The target was a bacterial YopX protein domain-containing protein: MMIKDILGNYSIIGTNQNESDETYNGTLSLSLDEKNRIIAKWLINKSQEQFGVGFFKENILVINFNYVGDENNTYFGTVVYKCFTKDILEGFWSEEYGNPQFLGSENCFRIKDKKELPS

The starting antibody Fv, with each chain numbered sequentially, was: VH: QVQLVQSGAEVKKPGASVKVSCKAFGYTFTTFLMHWVRQAPGQGLEWVGWIFPAIGKTNYAQKFQGRVTMTRDTSISTAYMELSRLRSDDTAVYYCARDFFTPDEEEIWGQGTMVTVSS VL: DIQMTQSPSSVSASVGDRVTIACRASESVGNLLNWYQQRPGKAPQLLIYAASRLMSGVPSRFSGSGSGTDFTLTINSLQPEDFATYYCQQELNLIYTFGGGTKLEIK

Computed backbone of the complex, before any changes:
């Protein structure tokens, strides 16, 4: 599949990078900048925004993400998605200094909306 | 022709389990979400859950958590819903339905399977 | 899970009338709201997705509006085949919840 096939908006379900089985929900938006870098924007649990820049090769999407957390500190990590179809992404992630015994998970499912995203 | 064909009607006693099958024809079974929805006689529609057949990931309505298991056999393009610890208010027609991701695609429903729970 | 409340539970109307059905979510679902039609003895059929977008082949007399928590299905110039039960259904966070339904009876 091509990079343009995976752009758009997704509903997400994930698990945190710890021993808990608790899930989080949210949305993921994928778009391109003027140099065709992948720009990612998440909204997690209706409150936390996360941002990322990534690249796509051979149906693998890799995004370096960041967000502002406690005490206005910025946290960084990486998510890797297997793009199973243009509509379904299966992913795992880690914060830069997250506990190496665990990975977060995140599955993404395209929202029914053909609206073109801003580039 | 895209079609979902469900297993036949079932009569069960309280406390038993039922397993309904849904065989897919005419499309790639693994690339779409499959929903299960039920309707008690004279009542409204109630979402039970979905399965993504390619990887077997599921999501269940809170009401059914712990009593429902959705599975699939991709070699015969068939989804299954098993509901345990049946009670009389589980009497309903159970539908499988293929979701869609883009408006070019159709939502497809099976014919329904009547499950009757009586002593 | 998000609760969906439909009103009215039933309505009687004549061919050619305009009918409006309301649906309210217990919390905001954005535009992730669908409308279904179910004719007696048939499986449900999706009419409208994303609050206002008609599925292919759905007559233009059907329209949907709203966002957030309050949604409306409107049927202009009722036809005999519109006799059915209508359901709203939200899909926020890949959890799907149907409203209680509105039975439309044609006089």
């Amino acid at each position: 599949m091509m990079i343009k096939d995976i752009l758009g908006n997704y509903s997400i379900i994930g698990t945190n990078q710890n021993e808990s089985d608790e899930t989080y929900n949210g949305t993921l938006s994928l778009s391109l900048d003027e140099k065709n870098r992948i720009i990612a924007k998440w909204l997690i649990n209706k409150s936390q925004e996360q941002f990322g820049v990534g690249f796509f090769k051979e149906n693998i999407l890799v995004i370096n993400f960041n967000y502002v957390g406690d005490e206005n500190n910025t946290y960084f990590g990486t998510v890797v998605y297997k793009c199973f179809t243009k509509d379904i992404l299966e992913g795992f992630w880690s914060e830069e200094y997250g506990n190496p015994q665990f990975l977060g998970s995140e599955n993404c499912f395209r929202i029914k909306d053909k609206k073109e995203l801003p580039s | 022709q895209v079609q979902l064909v469900q297993s036949g009607a079932e009569v069960k006693k309280p406390g038993a389990s039922v397993k309904v099958s849904c065989k897919a024809f005419g499309y790639t079974f693994t690339t779409f979400l499959m929903h299960w929805v039920r309707q008690a006689p004279g009542q409204g529609l109630e979402w039970v859950g979905w399965i993504f057949p390619a990887i077997g990931k599921t999501n269940y309505a809170q009401k059914f958590q712990g009593r429902v298991t959705m599975t699939r056999d991709t070699s015969i393009s068939t989804a299954y819903m098993e509901l345990s610890r049946l009670r009389s208010d589980d009497t309903a027609v159970y539908y499988c339905a293929r979701d869609f991701f883009t408006p070019d695609e159709e939502e497809i429903w099976g014919q329904g399977t009547m499950v009757t729970v009586s002593s | 899970d998000i609760q969906m409340t439909q009103s009215p539970s039933s309505v009687s109307a004549s061919v050619g009338d305009r009918v409006t059905i309301a649906c309210r979510a217990s919390e905001s679902v954005g535009n992730l709201l669908n409308w279904y039609q179910q004719r007696p003895g048939k499986a449900p059929q999706l009419l409208i997705y994303a609050a206002s977008r008609l599925m292919s082949g759905v007559p233009s007399r059907f329209s949907g509006s709203g966002s957030g928590t309050d949604f409306t299905l409107t049927i202009n110039s009722l036809q005999p085949e519109d006799f059915a039960t209508y359901y709203c259904q939200q899909e926020l966070n890949l959890i799907y919840t149907f409203g209680g339904g509105t039975k439309l009876e044609i006089k």

All structures and effects on binding described here were computed, reflecting a prediction model's assessment of the interface rather than any measurement.

Trial 1, heavy-chain Asp99Leu + light-chain Leu94Asp, gave a far poorer predicted binder than the start, which remained the working design. Asp99 in CDR-H3 had formed a salt bridge with target Lys112, and Leu94 in CDR-L3 had rested against target Ser11, Ile13 and Phe109. The variant could not be placed reliably on the target. Removing a charge partner and putting a carboxylate beside hydrophobic residues could each have been costly, but the trial did not separate them.

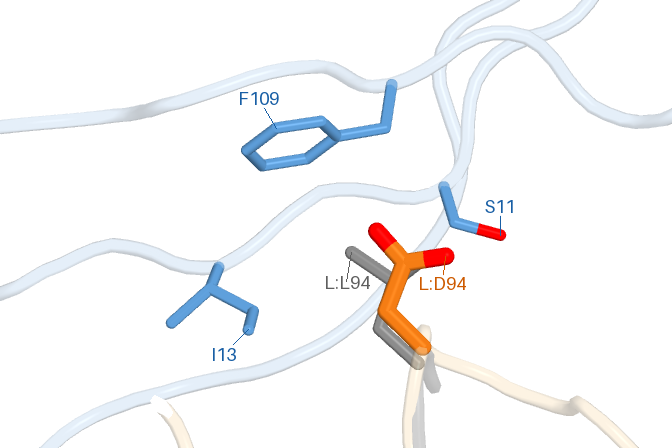
Light-chain Leu94Asp is overlaid on the earlier pose near target Ser11, Ile13 and Phe109, with the old side chain gray, the new one orange and target residues blue. Dashes in these pictures mark polar contacts in a single prediction; the text counts only contacts that most of the models share.

In trial 2, heavy-chain Phe52Arg produced a much poorer predicted binder and was dropped. The CDR-H2 phenylalanine had lain against target Ile88 and Phe109, whereas arginine left the binding mode uncertain. Those nonpolar neighbors probably offered little to compensate for burying a charge.

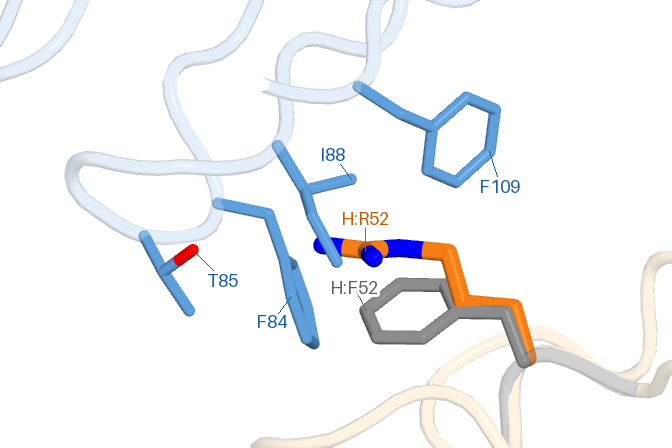
Heavy-chain Phe52Arg is overlaid on the earlier pose beside target Phe84, Thr85, Ile88 and Phe109.

Trial 3 combined heavy-chain Phe52Met + light-chain Arg53Phe and yielded a comparable predicted binder, so neither was kept. In a shifted pose, Met52 retained target Phe109 but exchanged Ile88 for Ile13, which heavy-chain Trp50 also reached. Light-chain Arg53 had formed a salt bridge with target Asp113, while Phe53 found no lasting partner. Heavy-chain Glu105 also moved clear of the like-charged target Asp87. Methionine seemed a tolerable hydrophobic substitute, although gains and losses may have cancelled.

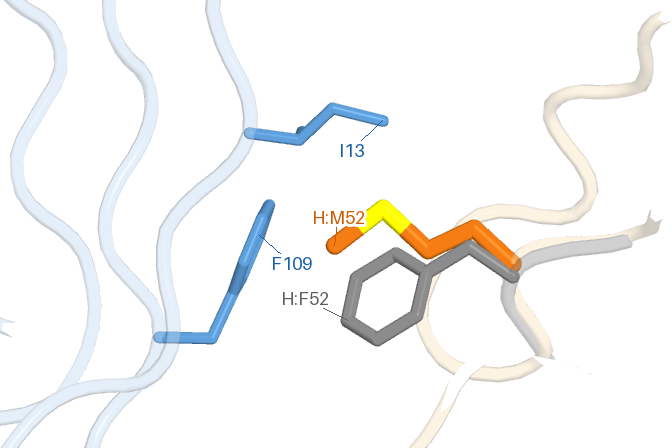
Heavy-chain Phe52Met is shown with target Ile13 and Phe109, the old binder superimposed on the new pose.

Light-chain Leu94Phe, in trial 4, made a far poorer predicted binder and was set aside. Leucine's contacts with target Ser11, Ile13 and Phe109 gave way to a complex with no dependable arrangement. Since phenylalanine is also hydrophobic, the result suggested that size and shape mattered here, with a rigid ring fitting less well than a branched side chain.

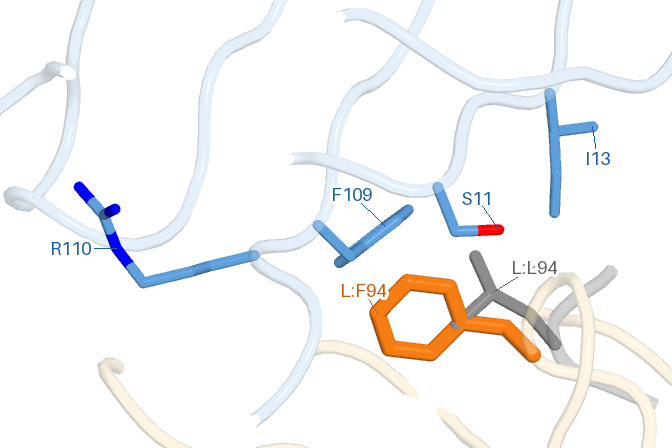
Light-chain Leu94Phe is shown near target Ser11, Ile13, Phe109 and Arg110.

Trial 5 introduced light-chain Leu32Arg and gave a better predicted binder. The CDR-L1 leucine had only grazed target Ile111. Arginine lay against that residue and added a hydrogen bond to target Ser11, plausibly because its longer stem supplied packing surface while its polar tip reached the hydroxyl. This variant became the working design.

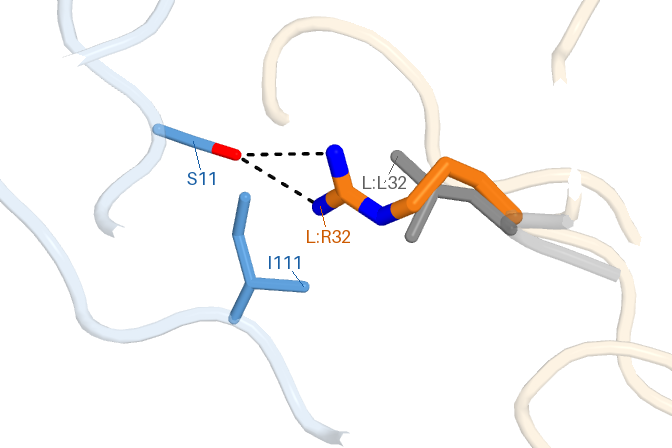
Light-chain Leu32Arg is shown with target Ser11 and Ile111.

With heavy-chain Asp99Leu + light-chain Leu94His, trial 6 yielded a much poorer predicted binder, and the working design stood. No trustworthy pose emerged. Leucine could not replace the salt bridge from Asp99 to target Lys112, and histidine brought a polar ring to the position that had met target Ser11, Ile13 and Phe109. Either mutation, or both, could have been responsible.

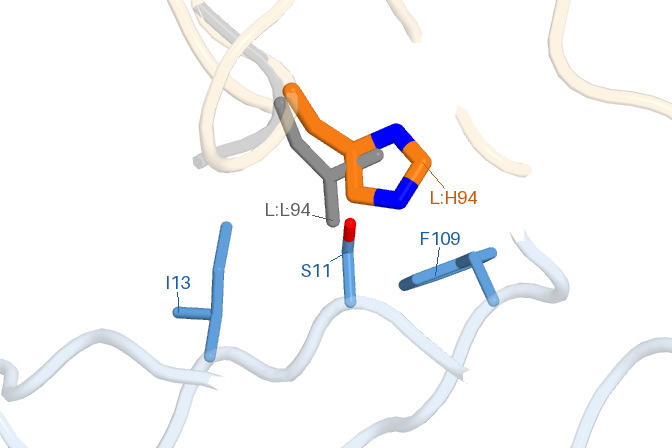
Light-chain Leu94His is overlaid on the earlier pose beside target Ser11, Ile13 and Phe109.

Trial 7, heavy-chain Ile55Arg, left predicted binding about the same and was not adopted. The CDR-H2 isoleucine had touched target Phe84 and Glu90. Arginine stayed against Glu90 and formed a salt bridge with it, but gave up Phe84 and came near the positive target Lys82. Repulsion and lost packing may have offset the new charge pair.

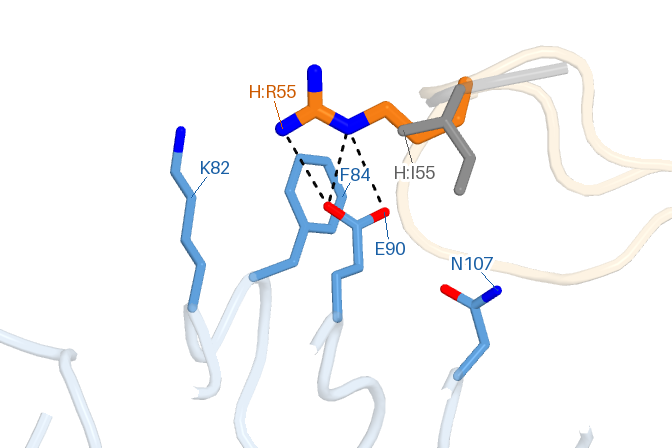
Heavy-chain Ile55Arg is shown among target Lys82, Phe84, Glu90 and Asn107.

In trial 8, heavy-chain Lys57Leu made a better predicted binder and was carried forward. The CDR-H2 lysine had made only glancing contact with target Ile13 and Asn107, whereas leucine settled against target Asn107 and Phe109. A compact nonpolar side chain probably suited this position because it extended the hydrophobic cover around that aromatic ring without bringing a charge along.

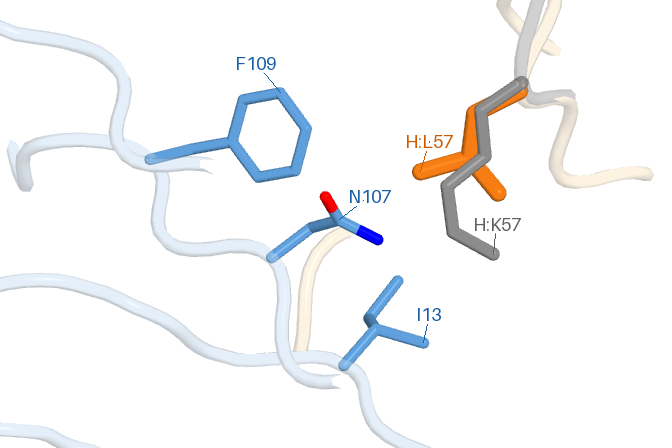
Heavy-chain Lys57Leu is shown with target Ile13, Asn107 and Phe109.

Trial 9 tested heavy-chain Leu33Ala + light-chain Arg32Asp, and the result was a far poorer predicted binder. Alanine lost the contact that Leu33 had made with target Phe109. Asp32 lacked arginine's hydrogen bond to target Ser11 and only brushed Ile111. Elsewhere, heavy-chain Ala54 parted from target Phe84, and heavy-chain Phe101 from target Phe109 and Arg110. The shorter side chains appeared to loosen the wider interface, though their separate shares were unknown. Neither was retained.

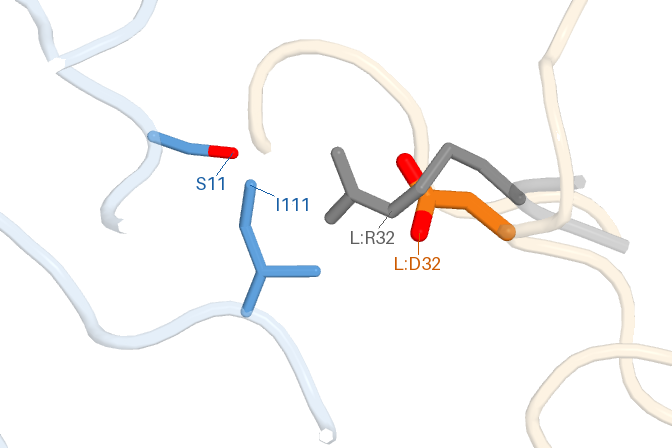
Light-chain Arg32Asp is shown beside target Ser11 and Ile111.

Light-chain Gly30Ser, in trial 10, gave an essentially equivalent predicted binder, and glycine stayed. Neither residue made steady contact with the target from this CDR-L1 position, which probably explained the tolerance. A contact appeared between heavy-chain Pro103 and target Lys114, without evident benefit.

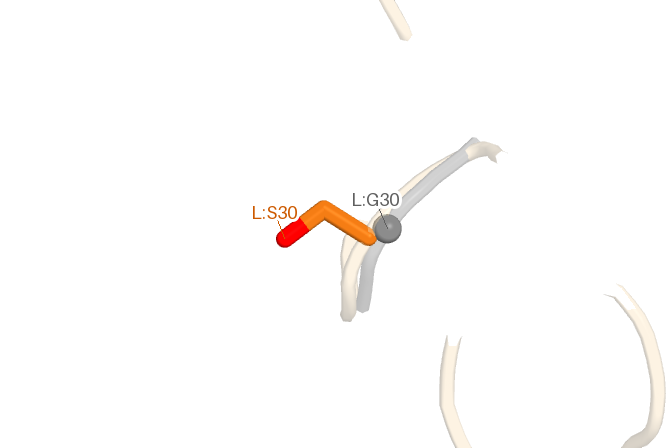
Light-chain Gly30Ser is shown with no target residue near enough to draw.

Trial 11, heavy-chain Phe100Leu + light-chain Arg32Thr, produced a much poorer predicted binder and was discarded. The Phe100 ring had lain against target Lys112, while Leu100 made a backbone hydrogen bond to it instead. Thr32 lost the hydrogen bond to target Ser11 and scarcely reached Ile111. Heavy-chain Phe101 also lost target Arg110, and the separation of heavy-chain Glu105 from target Asp87 did not rescue the variant. As in trial 9, the result fitted a need for reach at light-chain position 32, but the second mutation prevented firm attribution.

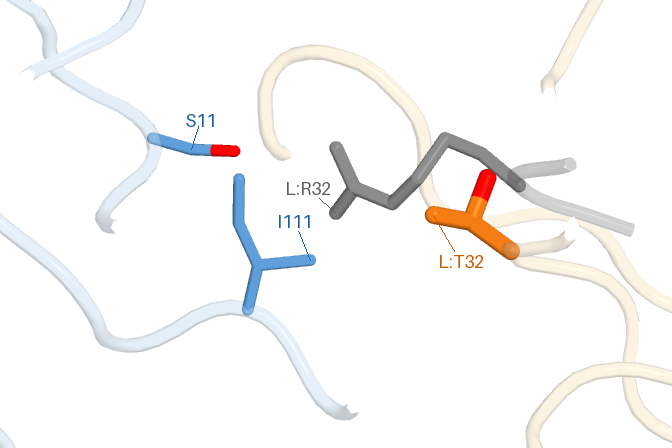
Light-chain Arg32Thr is shown beside target Ser11 and Ile111.

Trial 12 combined heavy-chain Thr31Glu + heavy-chain Ile55Arg and gave a better predicted binder, so both entered the working design. Glu31 in CDR-H1 touched target Thr85, as threonine had. Arg55 kept isoleucine's contact with target Glu90 and again added a salt bridge to it, still close to target Lys82. The contacts did not clearly explain why this outcome differed from trial 7. Thr31Glu was not tested alone, and heavy-chain Leu57 had arrived in between, so neither mutation could take sole credit.

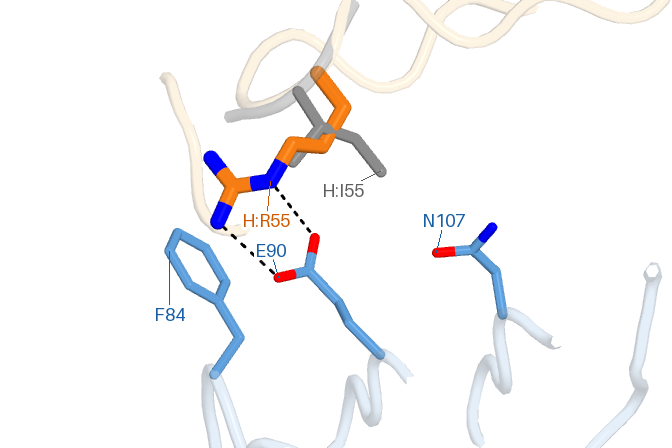
Heavy-chain Ile55Arg is shown with target Phe84, Glu90 and Asn107.

In trial 13, light-chain Tyr49Arg yielded a similar predicted binder and was not kept. This framework tyrosine had leaned on target Lys112, whereas arginine hydrogen-bonded to the backbone of target Lys114. Heavy-chain Pro103 gained contacts with target Lys114 and Glu116, while light-chain Arg53 lost its contact with target Lys114. The exchange appeared roughly even.

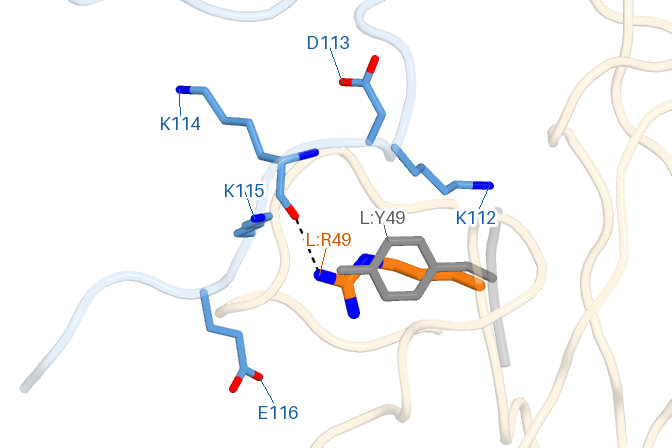
Light-chain Tyr49Arg is shown along the target stretch from Lys112 to Glu116.

Light-chain Leu94Ser, in trial 14, made a poorer predicted binder, so leucine remained. Serine hydrogen-bonded to target Ser11 and still touched Ile13, but no longer reached Phe109. Light-chain Arg32 meanwhile lost its own hydrogen bond to target Ser11. The variant thus seemed to trade one hydrogen bond for another while giving up hydrophobic contact.

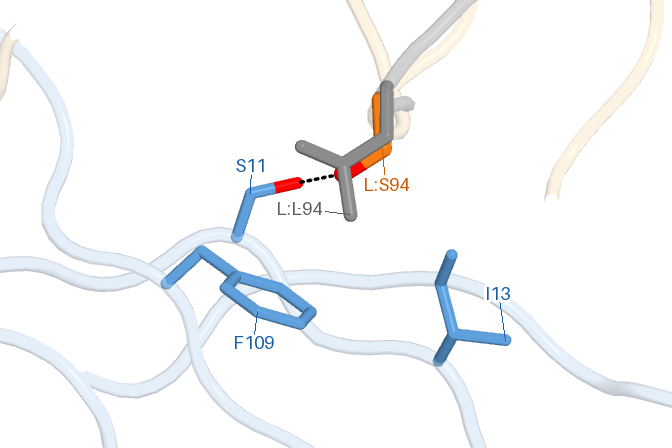
Light-chain Leu94Ser is shown with target Ser11, Ile13 and Phe109.

Trial 15, light-chain Asn93Asp, left predicted binding largely unchanged, and the working design kept asparagine. Both residues rested against target Asn25, suggesting that their shared shape mattered more than charge at this CDR-L3 position.

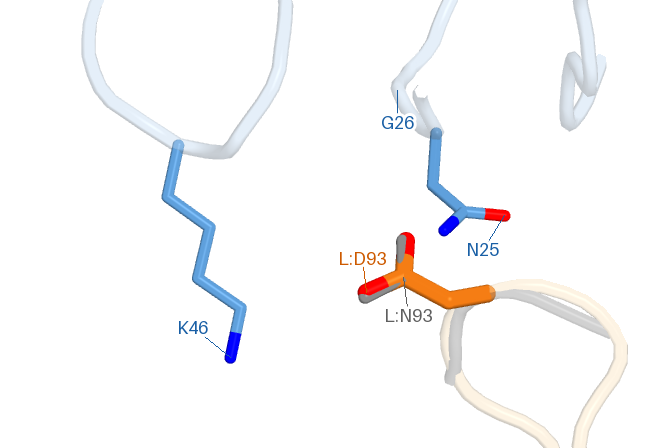
Light-chain Asn93Asp is shown near target Asn25, Gly26 and Lys46.

The best design of the series carried heavy-chain Thr31Glu + Ile55Arg + Lys57Leu and light-chain Leu32Arg, and was a far better predicted binder than the start, with a confidently modelled interface. Its sequence was: VH: QVQLVQSGAEVKKPGASVKVSCKAFGYTFTEFLMHWVRQAPGQGLEWVGWIFPARGLTNYAQKFQGRVTMTRDTSISTAYMELSRLRSDDTAVYYCARDFFTPDEEEIWGQGTMVTVSS VL: DIQMTQSPSSVSASVGDRVTIACRASESVGNRLNWYQQRPGKAPQLLIYAASRLMSGVPSRFSGSGSGTDFTLTINSLQPEDFATYYCQQELNLIYTFGGGTKLEIK

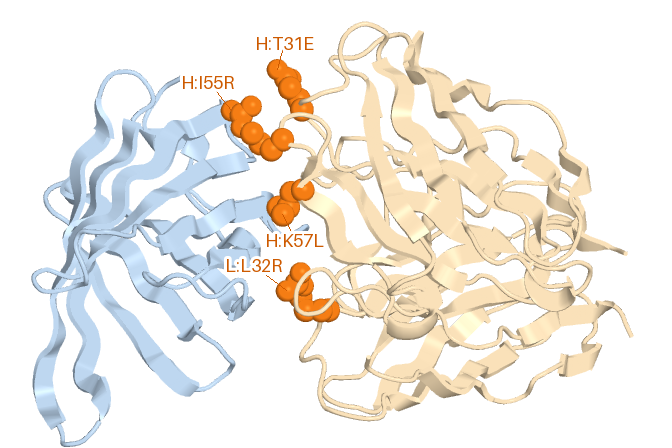
The whole final complex is shown with the target pale blue, the binder pale orange and the side chains that differ from the start as orange spheres.

Overall, the predictions favored a close-fitting hydrophobic cluster around target Phe109, supplied by heavy-chain Leu33, Phe52, Leu57 and Phe101 together with light-chain Leu94. Single mutations gave the clearest support for leucine over lysine at heavy-chain 57, phenylalanine over arginine at heavy-chain 52, and leucine over both phenylalanine and serine at light-chain 94.

Around that cluster, the predictions favored polar side chains that reached a partner, most clearly light-chain Arg32, spanning target Ser11 and Ile111. Target Lys112 was held by two acids, heavy-chain Asp99 and light-chain Glu91, and flanked by heavy-chain Phe100 and light-chain Tyr49. Asp99 and Phe100 looked worth preserving, although they were changed only in double mutants. Heavy-chain Glu31 and Arg55 were favored as a pair, facing target Thr85 and Glu90 respectively.

Light-chain positions 30, 49 and 93 each tolerated the one substitution tried. The changes to avoid, according to the predictions, were adding charge to the cluster around target Phe109, making light-chain 94 bulkier or smaller and polar, and, less certainly, shortening light-chain Arg32 or heavy-chain Leu33 or depriving target Lys112 of an acidic partner.